# Fitting a minibinder to the aromatic face of a cold-shock protein

A tryptophan lies among phenylalanines on the strands of this target, a cold-shock protein from Planctomycetota, forming an aromatic patch bordered by polar and charged side chains. The binder is a helical minibinder of 66 residues. All structures and binding effects described here come from computation, not measurement.

Target sequence: MTETGKINTLETVEGEVKWFDARKGFGFIVGPENQDIFVHFSVIDQESGFRTLKDGERVVYSATQGDKGWSATHAKALDRSSVGSTTD

Starting binder sequence: KNMTKAQVFALYSTVFDTIERLTGSRETARRELLDFASEYAERRGLDVPEFQRLAPEFLAEKARQQ

Modelled complex:
Amino acid sequence: MTETGKINTLETVEGEVKWFDARKGFGFIVGPENQDIFVHFSVIDQESGFRTLKDGERVVYSATQGDKGWSATHAKALDRSSVGSTTD
Amino acid sequence: KNMTKAQVFALYSTVFDTIERLTGSRETARRELLDFASEYAERRGLDVPEFQRLAPEFLAEKARQQ
Repeated sequence: MTETGKINTLETVEGEVKWFDARKGFGFIVGPENQDIFVHFSVIDQESGFRTLKDGERVVYSATQGDKGWSATHAKALDRSSVGSTTD
Repeated sequence: KNMTKAQVFALYSTVFDTIERLTGSRETARRELLDFASEYAERRGLDVPEFQRLAPEFLAEKARQQ
């Protein structure tokens, strides 16, 4: 038996921000199988400035699946340079 | 097809429980859920008045359950 138990997790995976409202401090990441991952600003790993994400931005994140859905436990934007779009 | 009440409550539960866990504050979770309900409905193109009306109902139900 290889079952992991009651709670599913994602550890250090890459995804894309579906949308993030910087004023209200929340949004969603597009996760596996197009599942929405709720992200609160407090889990954003950022060196300085407001903890925010941009719509369509690439991120690396970790998440857990609770009783009713997925939420991020850590998120960090990958394209914080002046590149403007991803090359991936 | 629009979300059912059960689907809305599941979404609200995810948002509320996440914020409460992260902040340690049920009051903060309640306030931010109300903000979430307004923003999410608008972005998804849902029936905004119906979606927003369910948020106070969810919060009342949440309070009864402890």

At the start, the binder's first helix runs across target Phe28, Phe38 and the stretch from Lys68 to Ser71, while its second helix covers target Trp19 and Phe26. Each candidate is made from, and compared with, the best design so far, called the template.

## 1. Candidate T14E

Against the target, T14E is predicted to perform far worse than the template, here the starting design. Binder Thr14, on the first helix, rests on target Gly69 and hydrogen-bonds to the backbone of Lys68 and Gly69. With glutamate, the binder cannot be placed reliably. A plausible reason is the cost of stripping water from a carboxylate pressed against backbone.

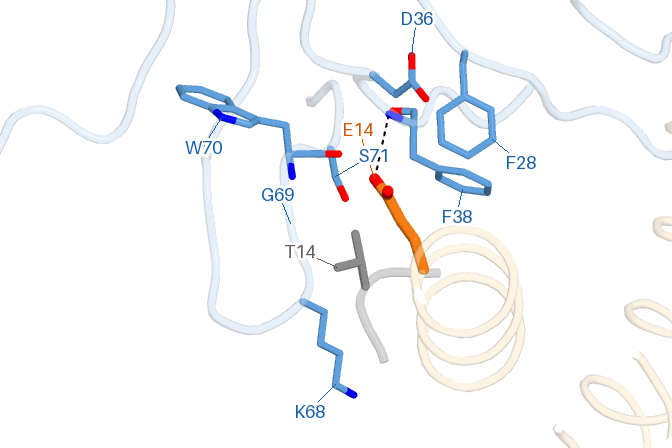
T14E near target Phe38, Lys68 and Gly69, with the old side chain in gray, the new one in orange and target residues in blue. The close-ups each come from a single predicted structure, whose polar contacts are dashed; the description keeps to bonds found in a majority of the models.

## 2. Candidate E39V

E39V improves predicted target engagement. Binder Glu39, on the second helix, touches target Phe26 and forms a salt bridge with Lys24, but also lies against the like-charged Asp21. Valine keeps these neighbours and adds target Trp19. Elsewhere, binder Asp35 reaches target Phe26, and binder Arg43 engages target Asp55 and the Phe20 backbone. Less repulsion and better aromatic coverage seem to outweigh the lost salt bridge. E39V enters the template.

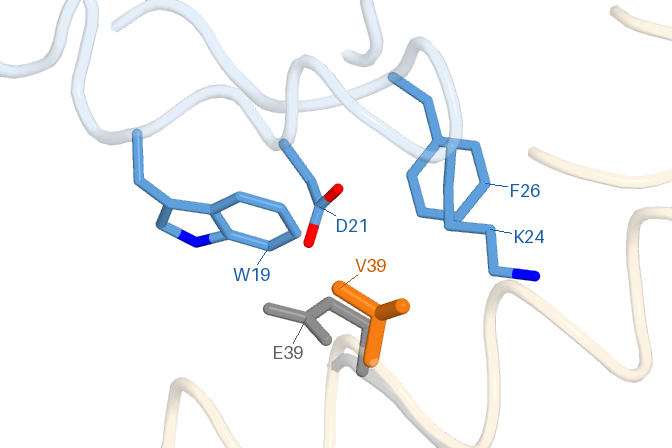
E39V beside target Trp19, Asp21, Lys24 and Phe26.

## 3. Candidate V15M/Y40E

According to the prediction, V15M/Y40E binds far worse than the template. Binder Val15 normally touches target Phe38, and binder Tyr40 lies on the aromatic patch at target Phe28. The candidate has no dependable bound structure. A charge on that patch may be costly, or methionine may crowd it, but the effects cannot be separated.

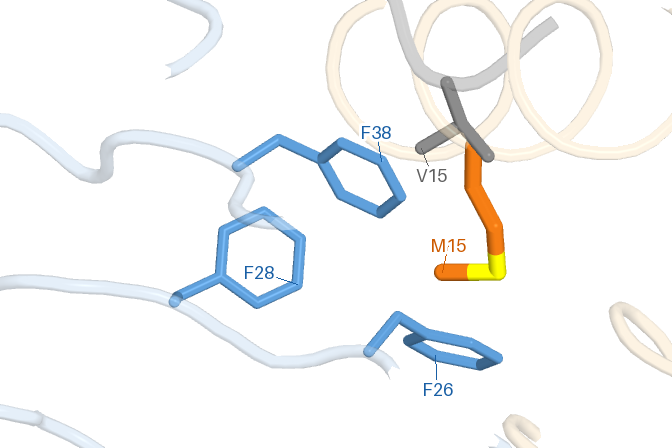
V15M with target Phe26, Phe28 and Phe38.

## 4. Candidate T18Y/V39Y

T18Y/V39Y is expected to bind much less strongly. Binder Thr18 fits against target Phe38 and hydrogen-bonds to Ser71, while binder Val39 sits by target Trp19 and Phe26. With tyrosines at both positions, no trustworthy arrangement emerges. Excess bulk at either could be responsible.

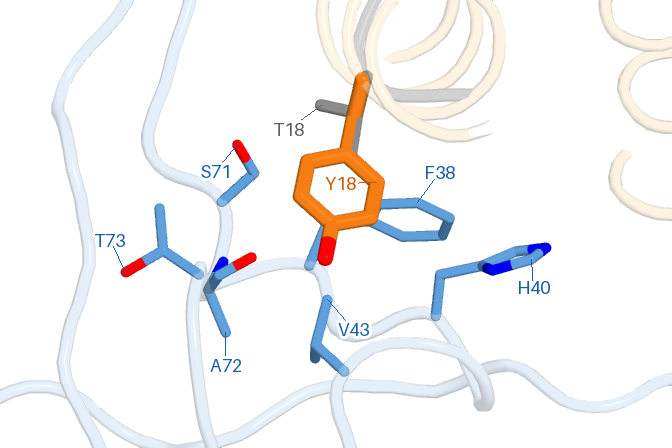
T18Y, overlaid on the template's pose, near target Phe38, His40, Val43 and Ser71.

## 5. Candidate K1S/S38V

For K1S/S38V, the predicted call is enhanced binding. Binder position 1 lies in the terminal loop and position 38 in the second helix, and neither holds a stable contact with the target before or after. The contacts therefore do not explain the gain, and neither change can take sole credit. Both join E39V in the template.

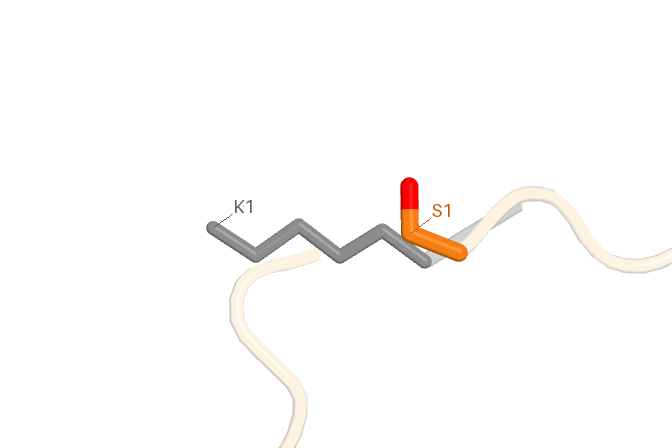
K1S, with no target residue near enough to draw.

## 6. Candidate F36M

F36M is predicted to perform worse than the template. Binder Phe36, on the second helix, spans target Phe26, Phe28 and Phe38, whereas methionine reaches only Phe26. A new hydrogen bond from binder Tyr40 to target Asp36 does not make up the difference. A broad, rigid ring probably covers this cluster better than a slender, flexible chain.

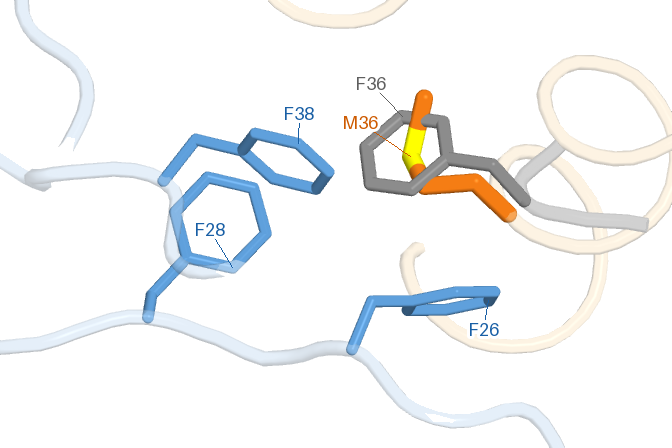
F36M facing target Phe26, Phe28 and Phe38.

## 7. Candidate L11P/T18M

With L11P/T18M, modelled engagement falls sharply. In the template, binder Leu11 contacts target Phe28, and binder Thr18 contacts target Phe38 and Ser71. The candidate's placement is too uncertain to assign new contacts. Proline lacks the backbone hydrogen that helices use for bonding, and methionine may overfill position 18, so either could be at fault.

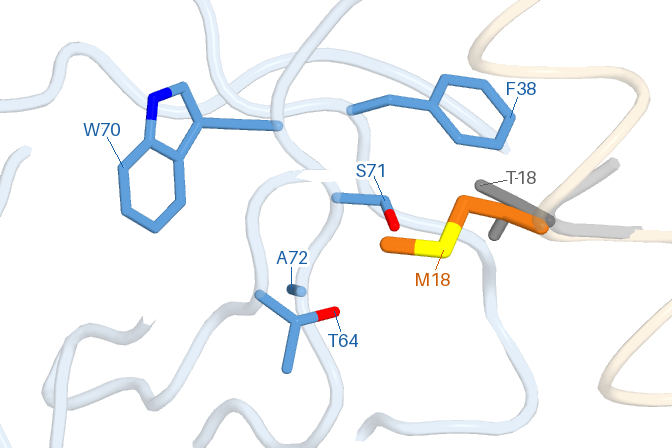
T18M, overlaid on the template's pose, near target Phe38, Trp70 and Ser71.

## 8. Candidate I19H

The prediction has I19H binding far worse than the template. Like isoleucine, histidine at this first-helix position touches target Phe38 and His40. However, binder Glu32 loses its hydrogen bond to target His40 and binder Asp35 leaves target Phe26, although binder Arg43 gains a salt bridge to target Asp21. A polar ring may unsettle a spot suited to hydrocarbon, even with the same immediate neighbours.

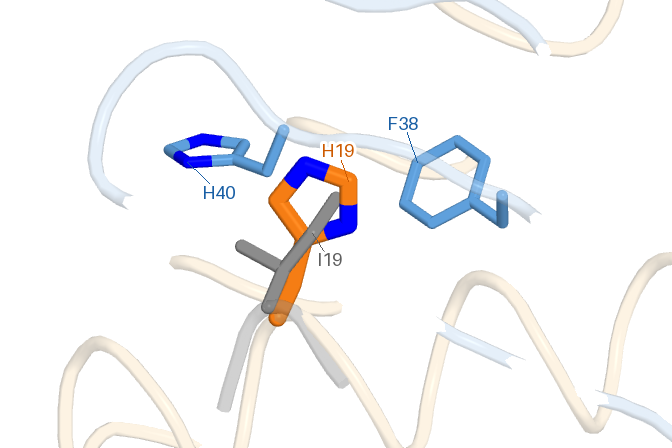
I19H beside target Phe38 and His40.

## 9. Candidate E50R

E50R is expected to bind more strongly. Binder position 50 is on the third helix, where neither side chain consistently touches the target. Reversing the charge might alter overall electrostatics or the binder's own fold, but the contacts offer no explanation. E50R is carried forward in the template.

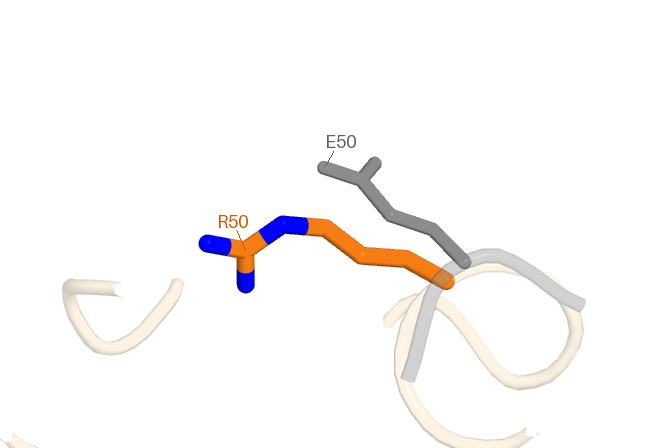
E50R, with no target residue within drawing distance.

## 10. Candidate P56D

For P56D, the predicted call is essentially unchanged binding. Neither proline nor aspartate engages the target from this third-helix position. Binder Arg43 loses its hydrogen bond to the target Phe20 backbone at no evident cost. The template keeps Pro56.

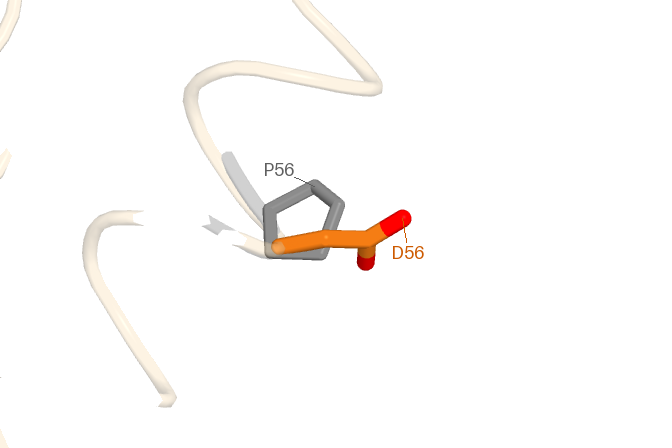
P56D, with no target residue close enough to show.

## 11. Candidate T14V

T14V is predicted to perform on par with the template. Valine resembles threonine in shape and lies against target Lys68 and Gly69, but has no hydroxyl to bond with their backbone. That bonding thus looks dispensable, suggesting that T14E suffers from what glutamate introduces. Thr14 stays.

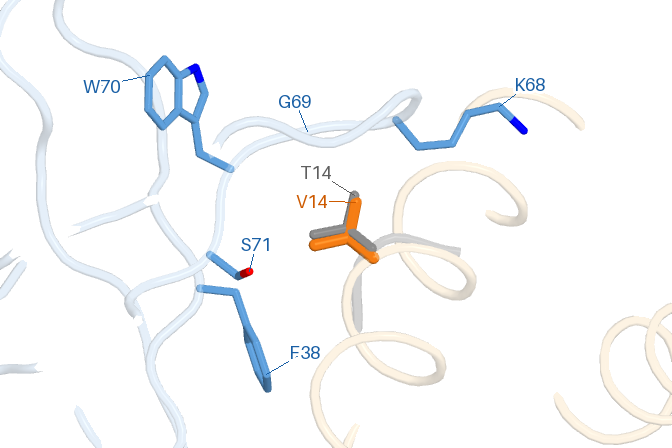
T14V near target Lys68, Gly69 and Trp70.

## 12. Candidate R43E

R43E leaves computed engagement comparable to the template's. Binder Arg43, on the second helix, leans on target Trp19, hydrogen-bonds to the Phe20 backbone and pairs with Asp55. Glutamate retains only the Trp19 contact. The polar links may add little because water competes for them. The change is not kept.

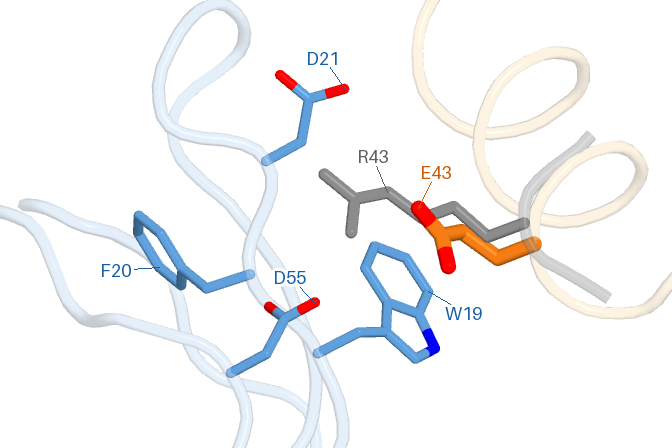
R43E with target Trp19, Phe20, Asp21 and Asp55.

## 13. Candidate T14L/D35Y

According to the prediction, T14L/D35Y binds much as the template does. Binder Leu14 gives up threonine's backbone bonding and touches target Lys68, Gly69 and Trp70. Binder Tyr35 stays against target Lys24 and Phe26 without aspartate's salt bridge to Lys24. Binder Ala10 and Leu11 lose touch with target Lys68 and Phe28, respectively. Gains and losses may cancel, and neither change is adopted.

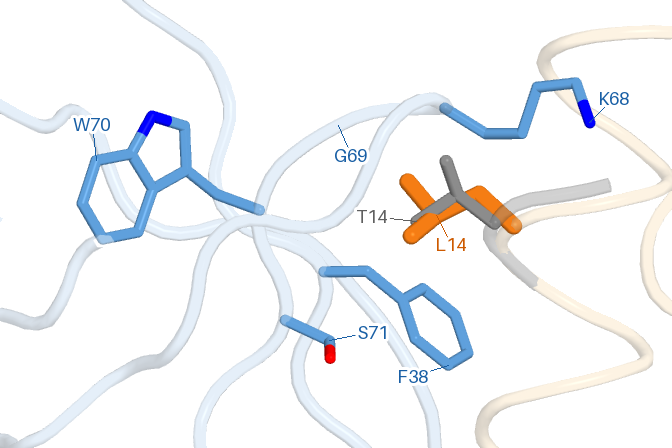
T14L near target Lys68, Gly69 and Trp70.

## 14. Candidate T18F

T18F is expected to bind far less strongly. Phenylalanine keeps target Phe38 and reaches His40 and Val43, but abandons Ser71. Its neighbours suffer too: binder Ile19 loses target Phe38, binder Leu22 loses target His40, and binder Arg21 loses its hydrogen bond to target Ser71. Binder Tyr40 does gain target Trp19. The ring appears to displace well-fitted side chains, consistent with the paired candidates carrying tyrosine or methionine here.

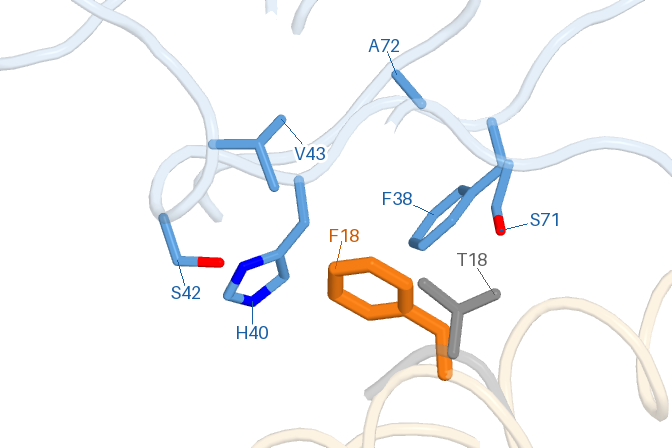
T18F among target Phe38, His40, Val43 and Ser71.

## 15. Candidate R43Q

For R43Q, the predicted call is no appreciable effect on binding. Glutamine stays on target Trp19 while losing arginine's links to Phe20 and Asp55. Positive, negative and neutral side chains all rank alike here, so charge seems unimportant. Arg43 remains.

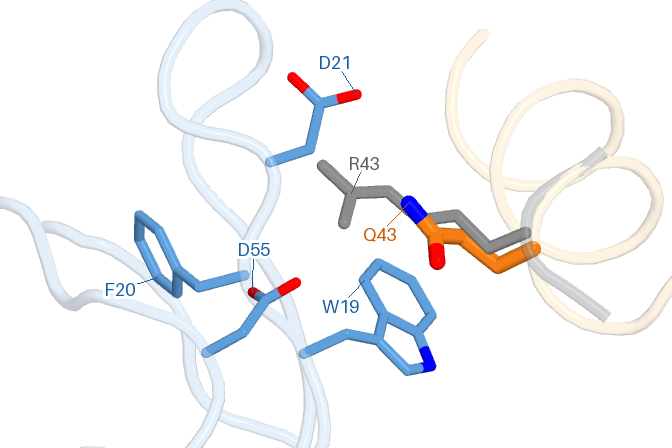
R43Q with target Trp19, Phe20, Asp21 and Asp55.

## 16. Candidate D35L

D35L is predicted to perform about as well as the template. Leucine at this second-helix position still touches target Lys24, but lacks aspartate's salt bridge to it and its contact with Phe26. Once again, a salt bridge appears optional. The template is unchanged.

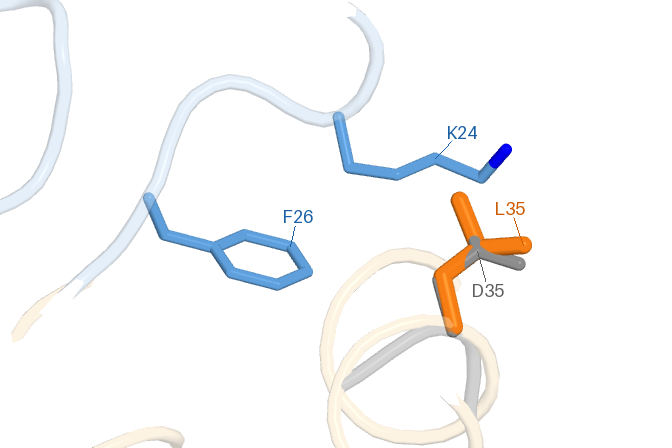
D35L beside target Lys24 and Phe26.

## 17. Candidate V15A

With V15A, modelled engagement is comparable to the template's. The smaller alanine still reaches target Phe38 from the first helix, while binder Val39 gains target Lys24 and binder Tyr40 gains target Trp19. Slight resettling may compensate for the lost volume. Val15 is retained.

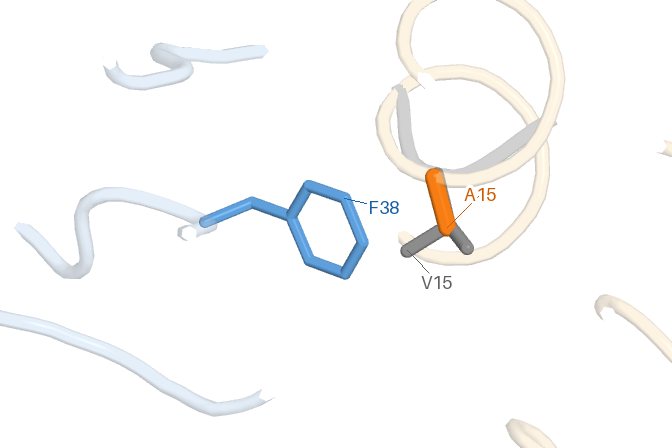
V15A next to target Phe38.

## What this target wants

The best design is candidate 9, carrying K1S/S38V/E39V/E50R. It is predicted to bind far better than the start, and its interface is modelled with confidence.

Final binder sequence: SNMTKAQVFALYSTVFDTIERLTGSRETARRELLDFAVVYAERRGLDVPRFQRLAPEFLAEKARQQ

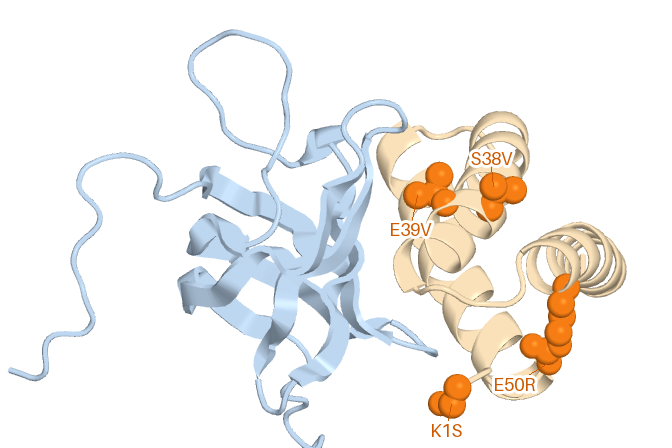
The whole final complex, with the target in pale blue, the binder in pale orange and the side chains of K1S/S38V/E39V/E50R as orange spheres.

The predictions favor closely fitted, mostly nonpolar coverage of the target's aromatic face. On the binder, that means an aromatic ring at 36 for the phenylalanine cluster, an aliphatic side chain at 19 against target Phe38 and His40, and a small residue such as threonine at 18 beside target Ser71. At binder position 39, they prefer compact, uncharged valine next to target Trp19 and Asp21. They also favor binder Arg50 and the Ser1/Val38 pair, for reasons the contacts do not reveal.

Binder positions 35 and 43 tolerate losing their salt bridges, position 15 accepts alanine, and position 14 accepts the uncharged replacements tried. The predictions argue against negative charge at 14 or 39, bulk at 18, histidine at 19 and methionine at 36. Proline at 11 and glutamate at 40 are also suspect, though each appears only alongside another change.